Student: What surface does this minibinder cover on its target, a LuxR family transcriptional regulator from Streptomyces?
The target sequence is MSAHSRIAVTLHTSDPIYRAGVDGLLRYRPELTLIDASDPTADIQVALIVTDTVEEPTLRLLREIKRTSTARSLLVVADIDETKLIDAAECGITGLLRRAEATADRLVQAITKAARGDGHLPDDLVNGVLNAFSHLRERLPSPVEQRLTELSDREIDVLRCLAAGLDTAQTGQKIGYSERTVKHIIKNLQTRLQLTNRTHLVAFAYENGYL
The starting binder is GESRRERRRRIRREARRIARRADPVVIVLILRRIKRSKNPKEAARRLRRSLKRIDKRDPENRRVFSEIIELLEELDPGDDPVVVLDVLADRVAS

Structure prediction before any mutation:
């Protein structure tokens, strides 16, 4: 068995329709294995909690999962307000997904992210953060600090590969881009950051906490 | 030693490293607790109160809170917590 190629997931729901629905979406996905929450023999990586709303029974379950296991909790909800989101976050959820966005592909994506400790956030929550914090950079004390270009996930992935010693062809192969695309990303980074070589790009990424 | 600008730059660098390893849900919680604070000590105090509500059996999330609190406490009193907040918001947006 290749444990790193299949994520062990438990499903927590009291609703048989939700249980059947999630089972139908995920049963044959090669990325994961659904395990009955009552099965004590499995080493669970992700606990998937599906509910309409977050109430005290949900919060008790989240706390119990944290008490008894190392599993990361992913919450799928129909509706959640800010107070309930805060309560769930304090109980240690790794990610949140709206039930309306819970297609098979999105569930697998969120489960995979949760398994590595990189939680999923719904689009409306991300947009709310962007709106609430849209002018933060303007509060920084100098124009230079205000103009610093944020590296995208794509750019960080390339730099991570370069830092690991991969050349551009190997980088493209590892992260799913052509070598031409990787070279383009590197050249654009060098131009935007006014850095002359790849070693300087990697050093910049480390110095500024991107890696 | 370290100038005020150098301290801000170091703190931003450290905050970015913490944020890259942290659960985005925890980052959103931190952001919501301190987004209106313009005083680093007030921001740190608010996070310490929130830390008390984080489940004690969740050491990874408690560590993230503690590390951010320490960075806020290292800022000069006249600096805006935006030095840290901006970095955390970028993590959520990425």
């Amino acid at each position: 068995m290749s444990a790193h190629s299949r994520i062990a997931v438990t499903l927590h729901t009291s609703d048989p329709i939700y249980r059947a629905g999630v089972d139908g979406l995920l049963r044959y996905r090669p990325e994961l294995t659904l395990i009955d929450a009552s099965d004590p023999t499995a080493d669970i990586q992700v606990a998937l909690i599906v509910t309409d709303t977050v109430e005290e029974p949900t919060l008790r379950l989240l706390r119990e999962i944290k008490r008894t296991s190392t599993a990361r909790s992913l919450l799928v909800v129909a509706d959640i307000d800010e107070t309930k989101l805060i309560d769930a976050a304090e109980c240690g959820i790794t990610g949140l997904l709206r039930r309306a966005e819970a297609t098979a592909d999105r569930l697998v994506q969120a489960i995979t992210k949760a398994a590595r400790g990189d939680g999923h956030l719904p689009d409306d929550l991300v947009n709310g953060v962007l709106n609430a914090f849209s002018h933060l950079r303007e509060r920084l004390p100098s124009p230079v600090e205000q103009r610093l270009t944020e590296l995208s996930d794509r750019e960080i992935d390339v730099l991570r590969c370069l830092a690991a010693g991969l050349d551009t062809a190997q980088t493209g192969q590892k992260i799913g881009y052509s070598e031409r695309t990787v070279k383009h990303i590197i050249k654009n980074l060098q131009t935007r950051l006014q850095l002359t070589n790849r070693t300087h790009l990697v050093a910049f990424a480390y110095e500024n906490g991107y890696l | 030693g370290e100038s005020r600008r150098e301290r801000r730059r170091r703190i931003r660098r450290e905050a970015r490293r913490i944020a890259r390893r942290a659960d985005p849900v925890v980052i959103v919680l931190i952001l919501r607790r301190i987004k209106r604070s313009k005083n680093p000590k007030e921001a740190a105090r608010r996070l310490r109160r929130s830390l008390k509500r984080i489940d004690k059996r969740d050491p990874e999330n408690r560590r993230v809170f503690s590390e951010i609190i320490e960075l806020l406490e290292e800022l000069d009193p006249g600096d805006d917590p935006v030095v840290v907040l901006d970095v955390l918001a970028d993590r959520v947006a990425s």

Tutor: It covers a largely helical face, where hydrophobic target residues such as I86, L121, V129 and F133 lie among charged ones such as E82, E90 and R137. Every structure and binding effect here is computed rather than measured.

Student: Binder R16, in helix 1, hydrogen-bonds to the backbone of target N208 and rests against N208, G209 and Y210. What is the predicted impact of R to E at position 16?

Tutor: Predicted binding decreases, and the variant has no reliable docked arrangement. Glutamate cannot donate that hydrogen bond, which may explain the loss.

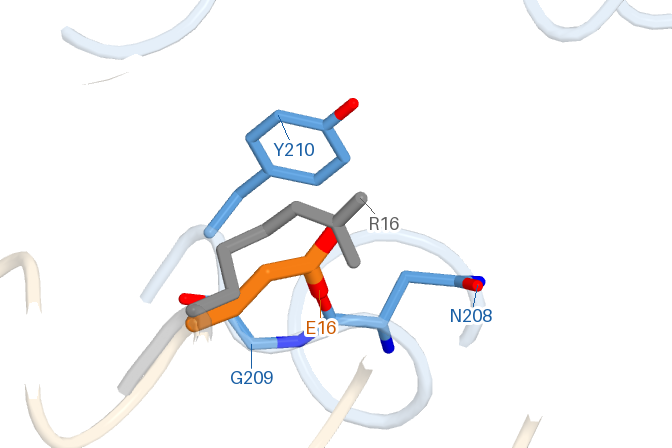
R to E at position 16 near target N208, G209 and Y210, with the old side chain gray, the new one orange and target residues blue. These views use one predicted model apiece and draw its polar contacts as dashes; the description keeps to bonds found in a majority of the models.

Student: In helix 2, binder V28 grazes target L121, L125 and V129, and R33 pairs with target E90. Binder loop residue D58 pairs with target K66. True or false: V to R at position 28, R to I at 33 and D to Y at 58 together weaken predicted binding.

Tutor: True, and the binder's placement becomes uncertain. Removing two salt bridges and putting a charge beside hydrophobic residues could each contribute.

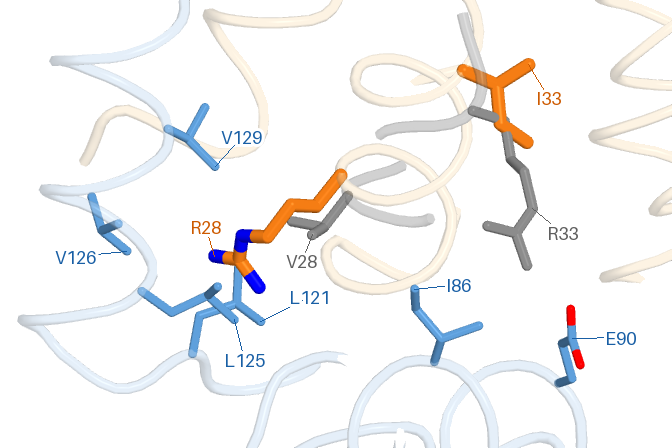
V to R at position 28 and R to I at 33, with target E90, L121, L125 and V129.

Student: Binder R8, in helix 1, touches target P141 and pairs with E145, while binder R91, in helix 5, has no consistent partner. Are R to H at position 8 and R to Y at 91 likely to hurt?

Tutor: Yes, the prediction worsens, with no dependable pose. Shorter, mostly neutral histidine probably loses the salt bridge, but either substitution could be responsible.

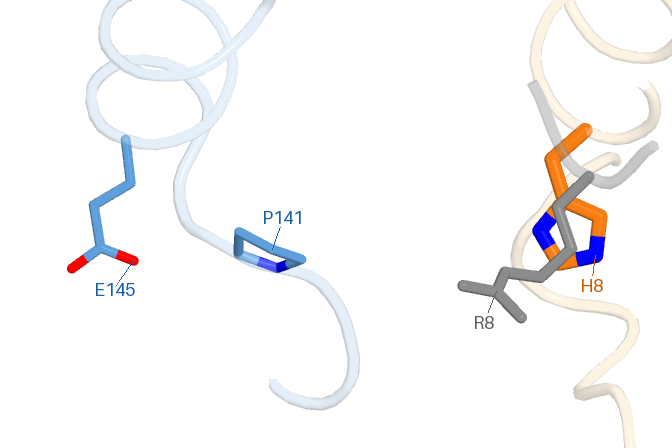
R to H at position 8, with target P141 and E145.

Student: Binder V92, in helix 5, sits against target V129. What does V to L at position 92 do to predicted affinity?

Tutor: It raises it, making this the best design so far. Leucine reaches target V126 and L130, so its extra length probably suits that hydrophobic patch. Among other changes, binder V25 gains target L121 and binder V28 settles against target V129.

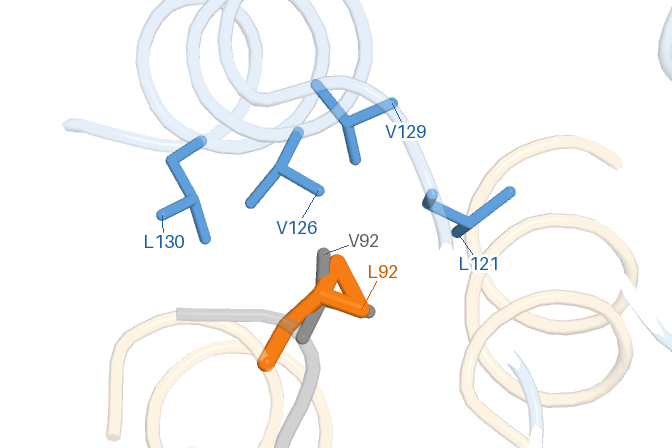
V to L at position 92, with target V126, V129 and L130.

Student: Binder K35, in the loop after helix 2, lies against target F133. If K to L at position 35 were the only difference from the best design so far, would predicted binding remain the same?

Tutor: No, it would decrease, and the docking becomes uncertain. Leucine seems a reasonable neighbor for phenylalanine, so the contacts leave this unexplained.

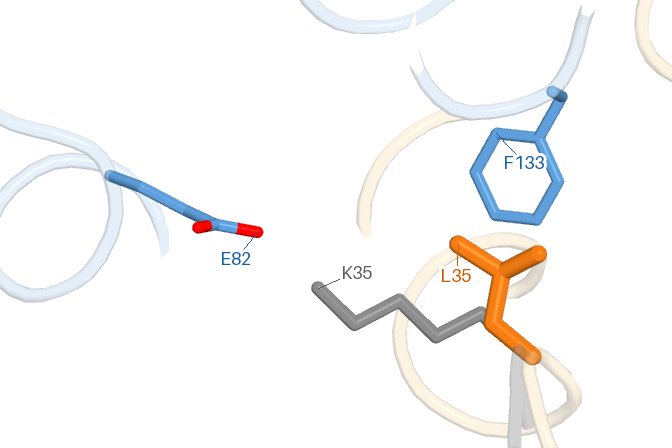
K to L at position 35, with target E82 and F133.

Student: In helix 5, binder V82 touches target L136, R139 and L140, and binder L92 touches target V126 and L130. What is the predicted impact of V to Y at position 82 with L to F at 92?

Tutor: Predicted binding falls sharply, with no trustworthy placement. Aromatic rings may crowd these already occupied spots, though neither can be blamed alone.

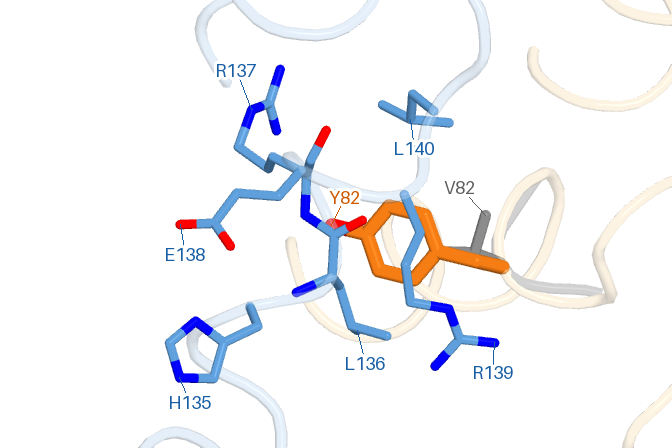
V to Y at position 82, with target L136, R139 and L140.

Student: Binder L29, in helix 2, rests on target A89 and E90. True or false: L to R at position 29 makes a weaker predicted binder.

Tutor: True, and no reliable pose emerges. Although target E90 offers an opposite charge, the spot may need leucine's compact, branched shape.

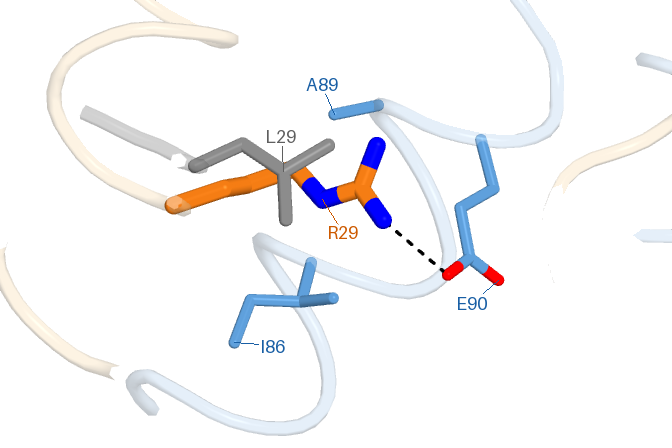
L to R at position 29, with target I86, A89 and E90.

Student: Binder L29 still meets target A89 and E90, and binder D90, in helix 5, pairs with target R137. Are L to Y at position 29 and D to Y at 90 likely to hurt?

Tutor: Yes, the predicted loss is large and the placement unresolved. One tyrosine may fit poorly where leucine sits, while the other removes a salt bridge. Their effects cannot be separated.

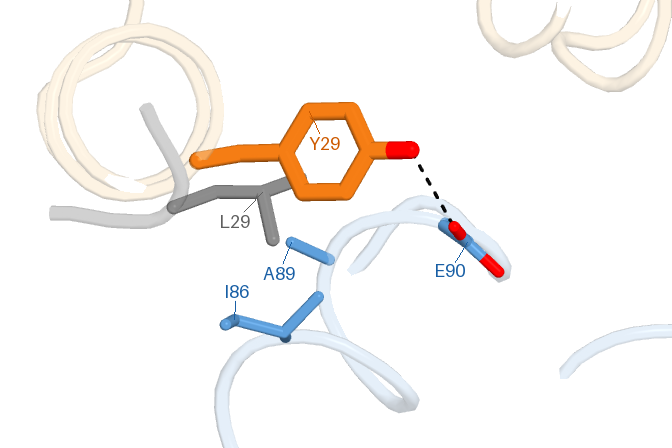
L to Y at position 29, with target I86, A89 and E90.

Student: Back to binder L92, against target V126 and L130. What does L to P at position 92 do to predicted affinity?

Tutor: It lowers it greatly, leaving no convincing pose. Proline lacks leucine's reach and a backbone hydrogen-bond donor, so it probably disturbs both the packing and the end of helix 5.

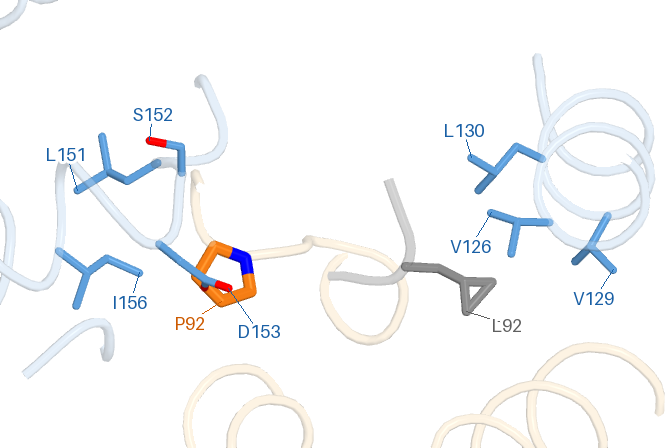
L to P at position 92, with target V126, V129 and L130.

Student: Binder R13, in helix 1, touches target N208. Binder V25, in helix 2, touches target A89 and L121, and binder loop residue D80 pairs with target R139. With R to H at position 13, V to Y at 25 and D to W at 80, would predicted binding remain the same?

Tutor: No, it would drop steeply, with the docking uncertain. Crowding at 25 and the missing salt bridge at 80 are plausible causes, but no substitution is isolated.

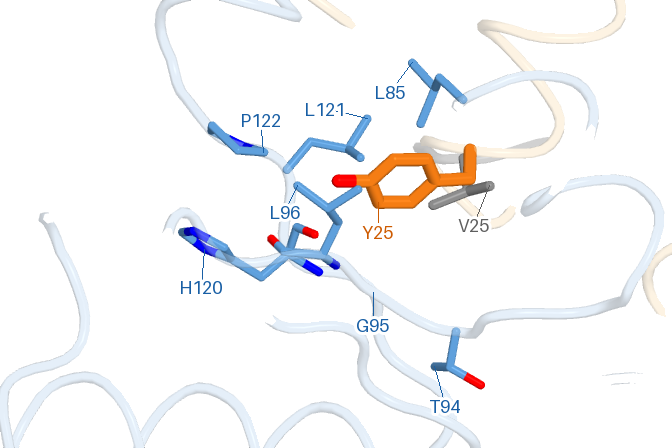
V to Y at position 25, with target L85, T94 and L121.

Student: Binder D86, in helix 5, forms a salt bridge with target R137 and touches L140. What is the predicted impact of D to N at position 86?

Tutor: Predicted binding is essentially unaffected, so aspartate stays. Asparagine only brushes target L136, R137 and L140, while binder K38 gains contact with target R139. That salt bridge seems dispensable here.

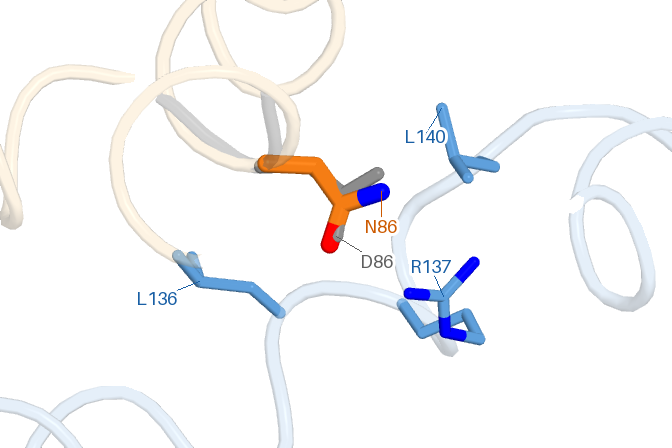
D to N at position 86, with target L136, R137 and L140.

Student: Binder loop residue D23 lies near the like-charged target D118. Binder V25 touches target A89 and L121, and binder loop residue D79 has no steady partner. True or false: D to S at position 23, V to A at 25 and D to Y at 79 weaken predicted binding.

Tutor: False, it strengthens, and all three carry forward. The binder shifts, with S23 against target T94, A25 against target I93 and Y79 hydrogen-bonded to target E150. Helix 1 loses several contacts, while binder E60 pairs with target R72. Less repulsion and less bulk may allow better seating, but the credit cannot be divided.

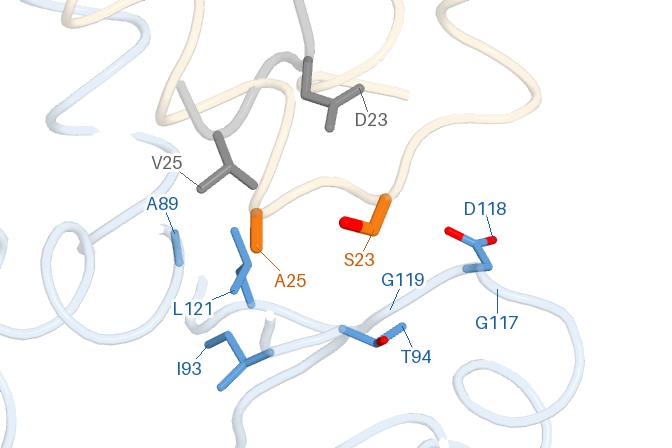
V to A at position 25 and D to S at 23, with target I93, T94 and D118.

Student: In this design too, binder L29 rests on target A89 and E90. Is L to M at position 29 likely to hurt?

Tutor: Yes, predicted binding suffers greatly. Methionine touches the same two residues, though binder D90 loses its salt bridge to target R137. The contacts hardly explain so large a drop. Together with arginine and tyrosine, it suggests that leucine's shape matters.

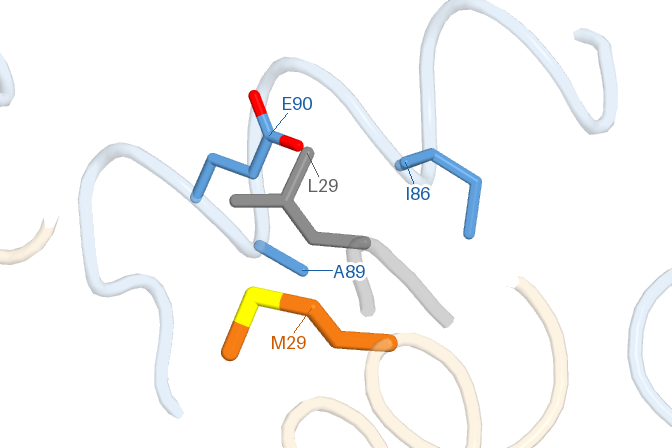
L to M at position 29, with target I86, A89 and E90.

Student: Binder V28 now touches target V129, and binder K35 touches target L136. What do V to F at position 28 and K to L at 35 do to predicted affinity?

Tutor: They raise it, and both join the best design so far. Binder F28 spans target E82, L85, L121, L125 and V129, while binder L35 meets target F133. Elsewhere, binder R36 pairs with target E82, and binder Y79 loses its hydrogen bond. The ring plausibly fills hydrophobic space that valine leaves empty. Leucine at 35 alone is unfavorable in an earlier design, which points toward F28, but the background differs and F28 never appears alone.

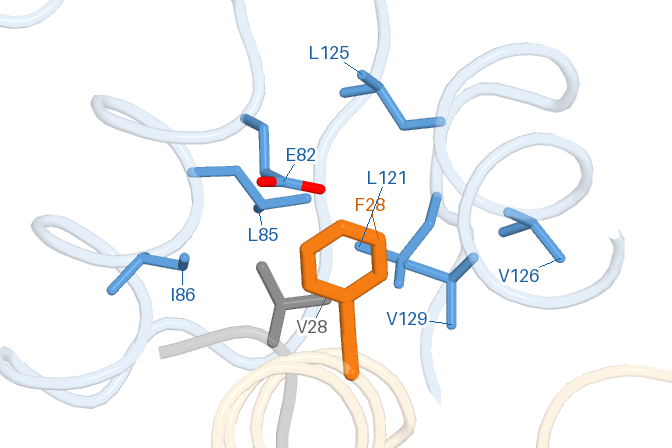
V to F at position 28, with target E82, L85, L121, L125 and V129.

Student: Binder loop residue G78 just skims target N208 and Y210. If G to M at position 78 were the only difference, would predicted binding remain the same?

Tutor: Yes, roughly, so glycine stays. Methionine leans on target Y210 and its backbone hydrogen-bonds to target Q146, but these contacts apparently bring no net gain.

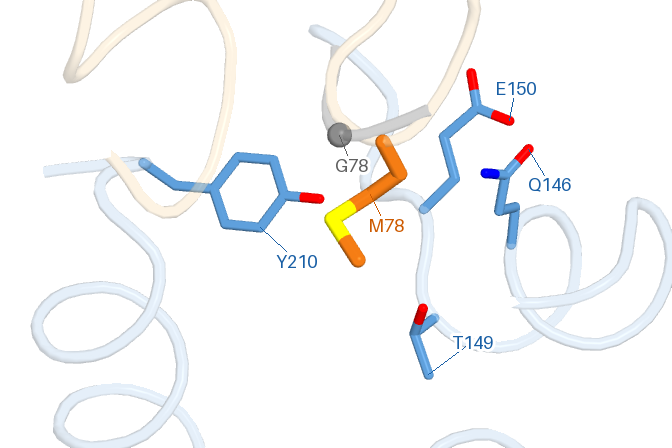
G to M at position 78, with target Q146 and Y210.

Student: Binder Y79 now only grazes target E150 and Y210. What is the predicted impact of Y to R at position 79?

Tutor: Predicted binding increases, so arginine is kept, although it has no stable target partner. Binder R36 trades its salt bridge for contact with target L136, and binder L29 loses contact with target I86. These changes do not explain the gain, which may be indirect.

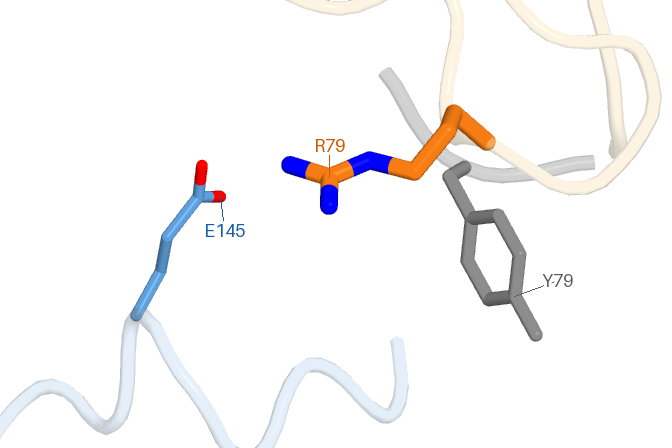
Y to R at position 79, with target E145.

Student: Which design is best overall?

Tutor: That last variant, carrying S23, A25, F28, L35, R79 and L92. It has a confidently modelled interface and is predicted to bind far better than the start.
Its sequence is GESRRERRRRIRREARRIARRASPAVIFLILRRILRSKNPKEAARRLRRSLKRIDKRDPENRRVFSEIIELLEELDPGRDPVVVLDVLADRLAS

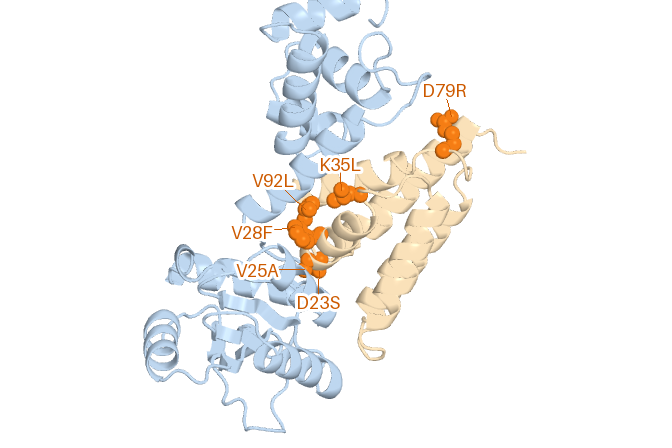
The whole final complex, with the target pale blue, the binder pale orange and side chains that differ from the start as orange spheres.

Student: What does this target want from a binder?

Tutor: The predictions favor hydrophobic side chains of the right shape on helices 2 and 5. That means leucine at 29 against target A89 and E90, and leucine at 92 against target V126 and L130, with binder L85 and A89 covering target F133. An aromatic ring at 28 and small residues at 23 and 25 also appear favorable, although each arrives with other substitutions.

Around these, charges are complementary in the final model. Binder R32 meets target E82, binder R33 and R53 meet target E90, and binder D55, D58 and E60 meet target R67, K66 and R72.

The predictions argue against replacing leucine at 29, even with methionine, and against proline at 92. More tentatively, they disfavor aromatic bulk at 25, 82 and 92, and removing several salt bridges at once.